# Designing a nanobody against a Methanofollis acylphosphatase

An aspartate sits on an exposed helix at the heart of this site, with alanines and leucines along the helix and a hydrophobic strand alongside. The target is an acylphosphatase from Methanofollis, possibly one domain of the protein, and the binder is a nanobody. All structures and binding effects here are computed, and nothing has been measured.

Target sequence: MTGVHRIEMGVNGRVQGVGYRSFVAGCAARTGVSGYVRNLPDGTVEIVAEGDAADLATFLDAVEAQDEPVISVEGITISLTEPTGEFTGFDARFGDRKEEIFKRSMLALDLMKEVLKTEENLLAEQKKTNKLLEEILKIRQQ

Starting nanobody: QVQLQESGGGLVQAGGSLRLSCAASGNERPIRVMGWYRQAPGKEREFVAAITGDRVTFYADSVKGRFTISRDNAKNTVYLQMNSLKPEDTAVYYCASANRKYWGQGTQVTVSS

Here is the predicted structure of the unmutated complex.
Amino acid sequence: MTGVHRIEMGVNGRVQGVGYRSFVAGCAARTGVSGYVRNLPDGTVEIVAEGDAADLATFLDAVEAQDEPVISVEGITISLTEPTGEFTGFDARFGDRKEEIFKRSMLALDLMKEVLKTEENLLAEQKKTNKLLEEILKIRQQ
Amino acid sequence: QVQLQESGGGLVQAGGSLRLSCAASGNERPIRVMGWYRQAPGKEREFVAAITGDRVTFYADSVKGRFTISRDNAKNTVYLQMNSLKPEDTAVYYCASANRKYWGQGTQVTVSS
Repeated sequence: MTGVHRIEMGVNGRVQGVGYRSFVAGCAARTGVSGYVRNLPDGTVEIVAEGDAADLATFLDAVEAQDEPVISVEGITISLTEPTGEFTGFDARFGDRKEEIFKRSMLALDLMKEVLKTEENLLAEQKKTNKLLEEILKIRQQ
Repeated sequence: QVQLQESGGGLVQAGGSLRLSCAASGNERPIRVMGWYRQAPGKEREFVAAITGDRVTFYADSVKGRFTISRDNAKNTVYLQMNSLKPEDTAVYYCASANRKYWGQGTQVTVSS
């Protein structure tokens, strides 16, 4: 097929259980590439995409997710392969639901820990403020 | 501040060759995918070629087999070797990141018949 290219990608980093597949599907929608994204058992994400050269170049840059706060792409391996024309759209493939839920639960607990630490710091500052106000009130009653 | 600077444009006869260079500076993180676009008078800017940090390449059909994109990561520079030039290749050539966030000023390539 003239003008159609195919890339196969392996993505490593904090890329499972963090919304990366949905993010990649969004990148595909904006660029018009077809293919799929899925989690692999080794913790990486596989992406296969077909489209014209300009769209694939834009897509490849976008899936690095550089502006995302939770997703962390540490590396991408890329293979240029012969296009098959097998895809009619872009499919975000989900695997075993129990494994997916567990990974999301562990991340949620980590993020909750960060929030709770921030709240503890805010509470400590509030206690300091209240103590200062009590001292001010004692001075005024003199 | 990321800056892209093209060089190597000029006037050449049909069948000739030119080599364009694009030097990147000011980037705190690697620009993973770099490319070349061109704009002929009265036409929209069109994709020419792109290259990844791992040196995977993409070409528009109109230049495939005639143009070669390459990069030197140590020099933070991308090159476009243009062979077998045709009058239809006449355009301003722009270096850009693949997300089109950063653009150079452009360099004129003119191919006479």

Numbering is sequential along each chain, not an antibody scheme. Initially, binder F47, V33 and F58 cover the helix from target A53 to D61, V56 reaches the strand, and R29 and R32 form salt bridges with target D67 and E64. Each candidate is compared with its parent sequence, the best design up to that point.

## V56I

Predicted binding is about the same. This CDR2 position rests against target I78 and L80 with either side chain, so the extra carbon finds no new partner. A hydrogen bond from binder D61 to the target G3 backbone disappears. The parent sequence stays.

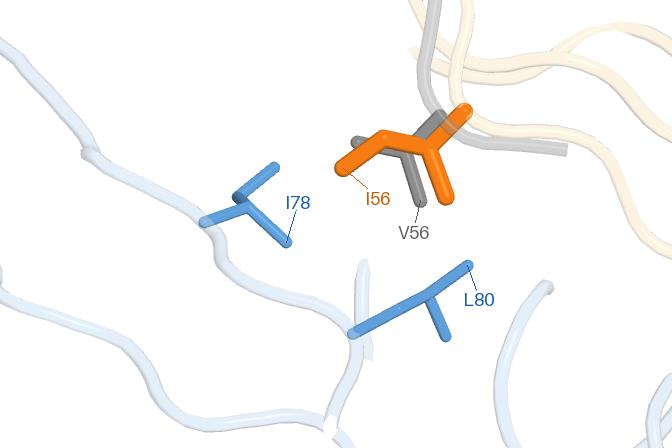
V56I beside target I78 and L80, with the old side chain gray, the new one orange and target residues blue. In every panel, a dashed line is a polar contact in that particular model; the text counts only contacts that most of the models share.

## R32H, T52I and N99L

The result is a large predicted loss, and the candidate is dropped. In the parent sequence, R32 in CDR1 pairs with target E64, T52 in CDR2 meets L60, and N99 in CDR3 grazes D61. The new complex cannot be placed reliably, and no single substitution can be blamed.

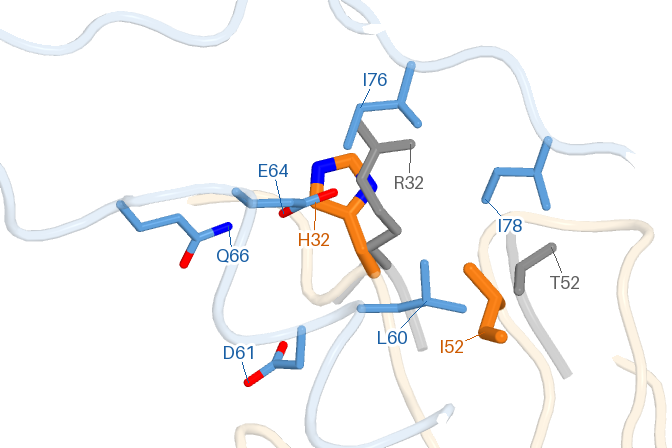
R32H and T52I near target L60, E64 and I76.

## R32K

Predicted affinity hardly moves, so the parent sequence stands. Lysine still lies against target E64 but loses the salt bridge, suggesting that this ion pair contributes little.

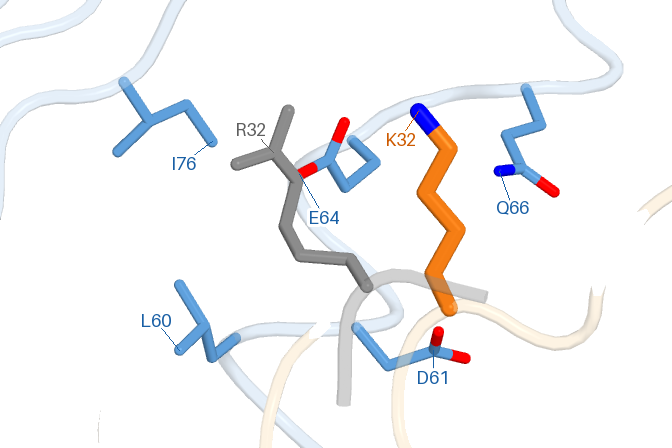
R32K near target D61 and E64.

## R32G

This substitution is computed to be unfavorable and is not kept. Glycine removes the side chain that reached target E64, and the binding pose becomes uncertain. Since lysine is tolerated, side-chain coverage probably matters more than the salt bridge.

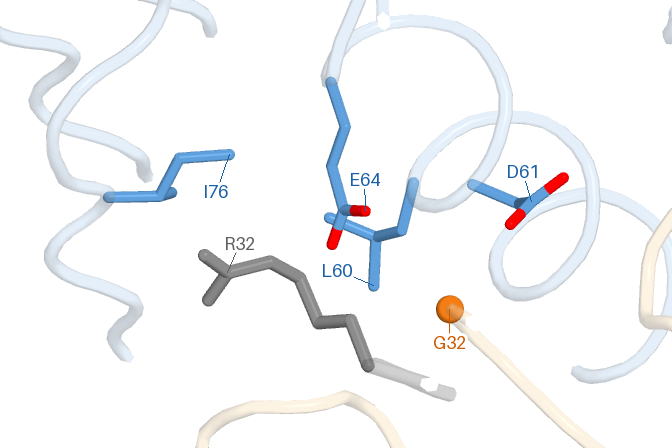
R32G near target L60, D61 and E64.

## R32K, V33H and F58L

The candidate comes out behind in the prediction and is discarded. Its pose is too uncertain to read. In the parent sequence, V33 in CDR1 covers target A57 and D61, while F58 in CDR2 spans I7, A53, L56 and A57. R32K alone is neutral, so suspicion falls on the polar histidine, the smaller leucine or the combination.

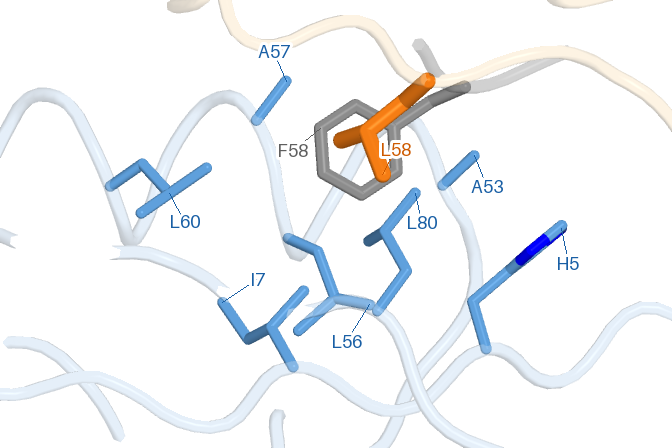
F58L among target I7, A53, L56 and A57.

## D54E, V56I and N99S

Predicted binding is stronger, and this becomes the parent sequence. Position 54 in CDR2 still only skims target I76 and I78, and I56 keeps valine's partners. Where asparagine grazed target D61, S99 hydrogen-bonds to it through both backbone and side chain, as suits a small donor facing a carboxylate.

Binder V33 gains a backbone hydrogen bond to that aspartate and R32 reaches target I76, while the contacts from T52 to target L60 and binder D61 to target G3 go. Serine is a plausible contributor, but it is not tested alone.

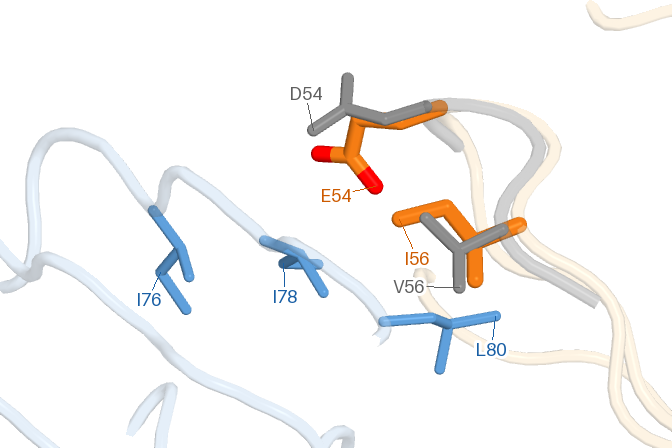
V56I and D54E beside target I76, I78 and L80.

## V33P, I56L and S99D

Together these give a predicted loss and are not kept. Binder positions 33 and 99 both lose their hydrogen bonds to target D61: proline has no backbone NH to donate, and aspartate brings a like charge. D99 bonds through its backbone to target T58 instead, and binder L56 trades target L80 for L60. New salt bridges from R29 and R32, to target D67 and D61, apparently do not compensate.

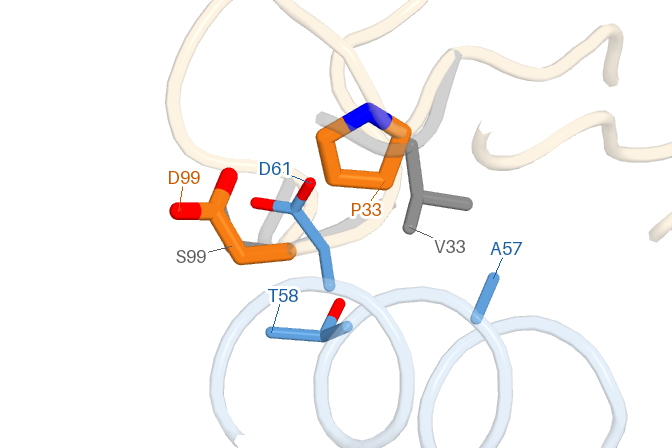
V33P and S99D near target A57, T58 and D61, with the old binder overlaid on the new pose.

## R100Q

Predicted affinity is higher, and Q100 is carried forward. This CDR3 position only brushes target T58 before and after. A positive charge is removed, but the contacts do not explain the gain.

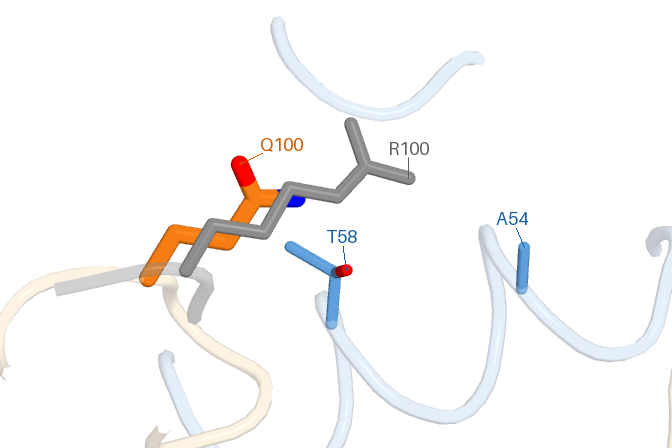
R100Q near target A54 and T58.

## E54V

Predicted binding is much weaker, so E54 stays. Glutamate lightly touches target I76 and I78, and valine skims only I78. That small difference cannot account for the loss, though a branched hydrophobe may suit this CDR2 loop poorly.

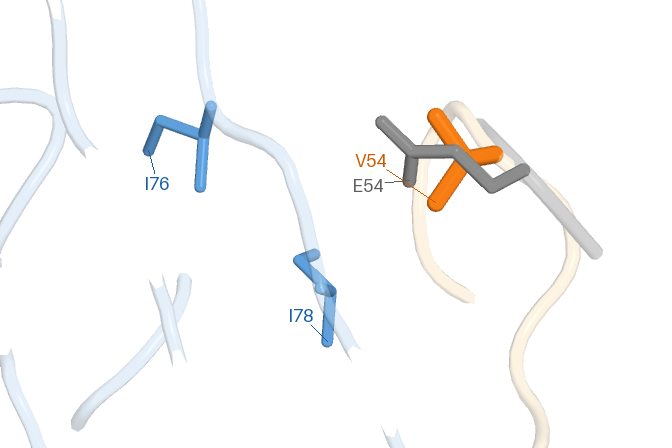
E54V beside target I76 and I78.

## Y59W

The prediction shows no real change, and the parent sequence is retained. Either ring at this CDR2 position has only marginal contact with target A53. Neighboring binder F58 picks up target L60 without evident benefit.

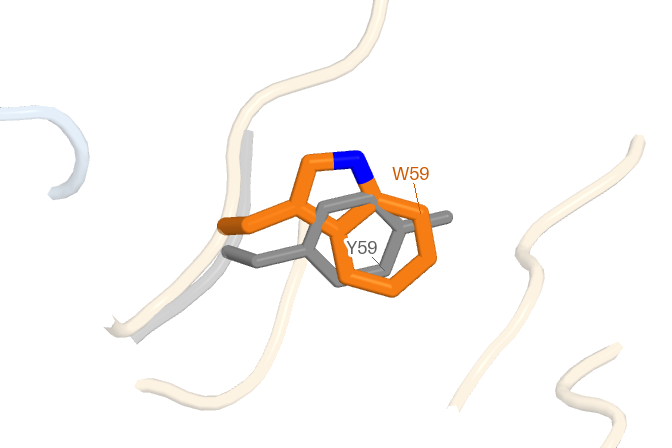
Y59W, with no target residue close enough to draw.

## R32Y

This substitution is computed to be favorable and joins the parent sequence. Arginine formed a salt bridge with target E64 and touched I76, whereas tyrosine lies across L60, E64 and I76. A broad ring plausibly covers this partly hydrophobic patch better than a flexible charged chain. Binder P30 also gains a backbone hydrogen bond to target Q66, E54 settles against target I78, and F58 meets target L56.

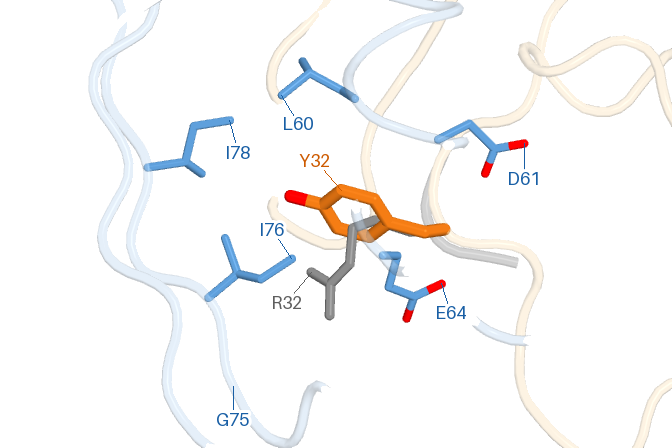
R32Y among target L60, E64 and I76.

## E54Y

A large predicted loss follows, and glutamate is kept. E54 now rests on target I78, but tyrosine gives that up and merely grazes I76, although binder Y32 reaches I78. As with valine, a more hydrophobic residue fares badly despite the nearby isoleucines, perhaps because the position favors a flexible acidic side chain.

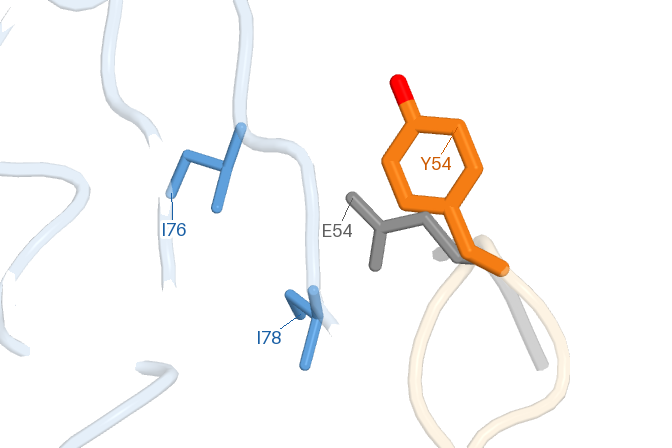
E54Y beside target I76 and I78.

## S99E

Predicted affinity is lower, so serine stays. Glutamate keeps the backbone hydrogen bond to target D61, touches A62 and forms a salt bridge with target R30. However, it replaces serine's side-chain hydrogen bond with a negative charge next to D61. That likely outweighs the new contacts, and it agrees with the earlier candidate containing S99D.

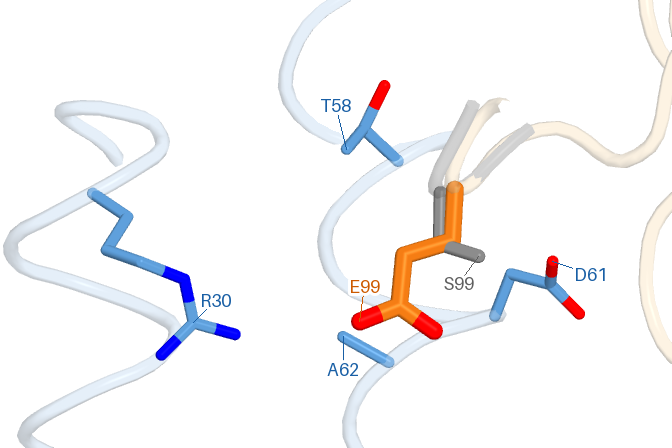
S99E near target R30, D61 and A62.

## A50G

The candidate is level with the parent sequence in the prediction and is not adopted. This CDR2 alanine only brushes target A57, and glycine has no lasting contact. Framework F47 now reaches A57, possibly making up for the missing methyl group.

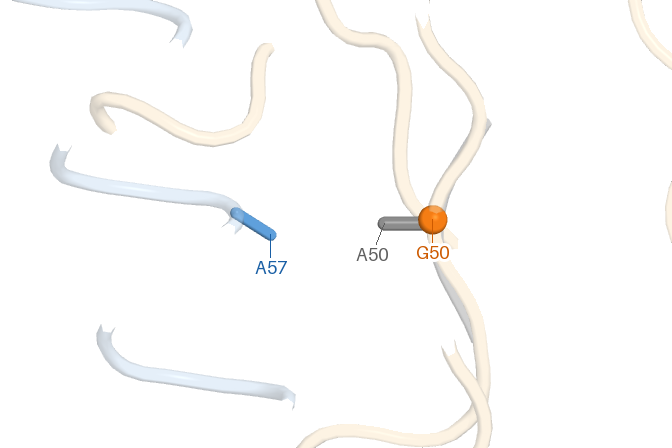
A50G beside target A57.

## R29K, Y32L and S97G

This set falls far behind in the prediction and is dropped. K29 in CDR1 loses arginine's contact with target Q66, and G97 in CDR3 loses a faint one with D61. L32 keeps target E64 but not L60 or I76. The backbone hydrogen bonds from binder P30 and V33 also go, as does the F58 contact with target L56. Losing the ring may loosen CDR1, though the effects are not separated.

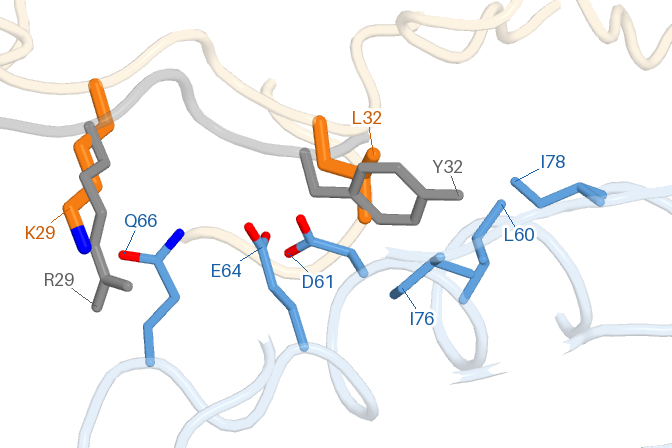
Y32L and R29K near target L60, E64, Q66 and I76.

## R29Y, P30T and Y32K

Binding is predicted to be far weaker, and the parent sequence remains. Y29 makes no lasting contact, while T30 preserves the backbone hydrogen bond to target Q66. K32 meets only target E64, and binder E54 and F58 lose target I78 and L56. Lysine could stand in for arginine earlier but seems a poor replacement for tyrosine, although the other substitutions may share the blame.

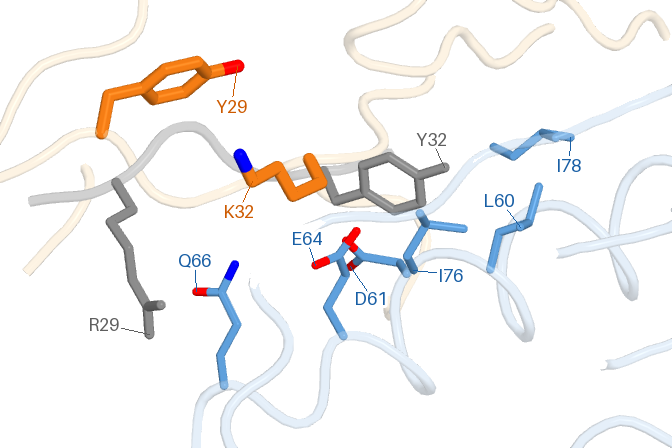
Y32K and R29Y near target L60, E64, Q66 and I76.

## R29K

On its own, this leaves predicted binding essentially unchanged, and R29 is retained. Both long, basic side chains lie against target Q66. The earlier loss with Y32L and S97G is therefore unlikely to come from R29K alone.

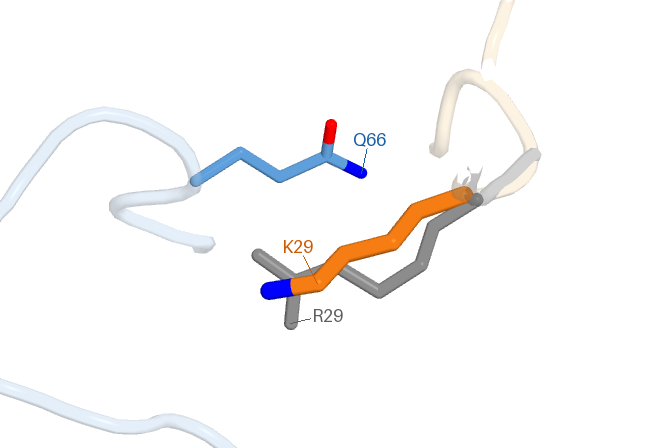
R29K beside target Q66.

## Y59F

The substitution is computed to be neutral and is not kept. Phenylalanine skims target A53 just as tyrosine does, so the hydroxyl appears dispensable.

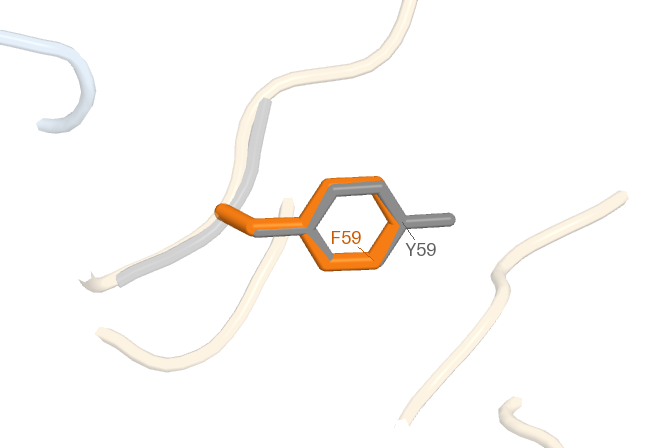
Y59F, with no target residue near enough to show.

## The final design

The best design carries R32Y, D54E, V56I, N99S and R100Q. Its predicted binding is far stronger than that of the starting nanobody, and its interface is modelled with confidence.

Final nanobody: QVQLQESGGGLVQAGGSLRLSCAASGNERPIYVMGWYRQAPGKEREFVAAITGERITFYADSVKGRFTISRDNAKNTVYLQMNSLKPEDTAVYYCASASQKYWGQGTQVTVSS

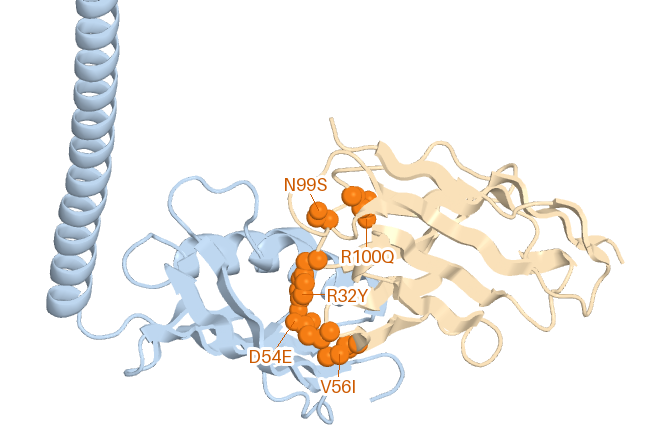
The final complex, with the target pale blue, the binder pale orange and changed side chains as orange spheres.

## What this target wants

The predictions favor hydrogen-bond donors around target D61, supplied by the V33 backbone and a small, neutral S99. They also favor an aromatic ring at binder position 32, covering target L60, E64 and I76.

The remaining hydrophobic surface is covered by binder F58 over target I7, A53, L56, L60 and L80, by F47 over A53 and A54, and by valine or isoleucine at 56 over I78 and L80. At the edges, the backbones of binder P30 and A98 bond to target Q66 and T58, and K101 pairs with D67.

Glutamate at binder position 54 and glutamine at 100 are favored for reasons the contacts leave unclear. Position 29 accepts lysine, 50 accepts glycine, and 59 accepts other aromatics. The predictions argue against an acid at 99, valine or tyrosine at 54, and glycine at 32. Candidates that replace V33 or Y32 also fare worse, though always alongside other substitutions.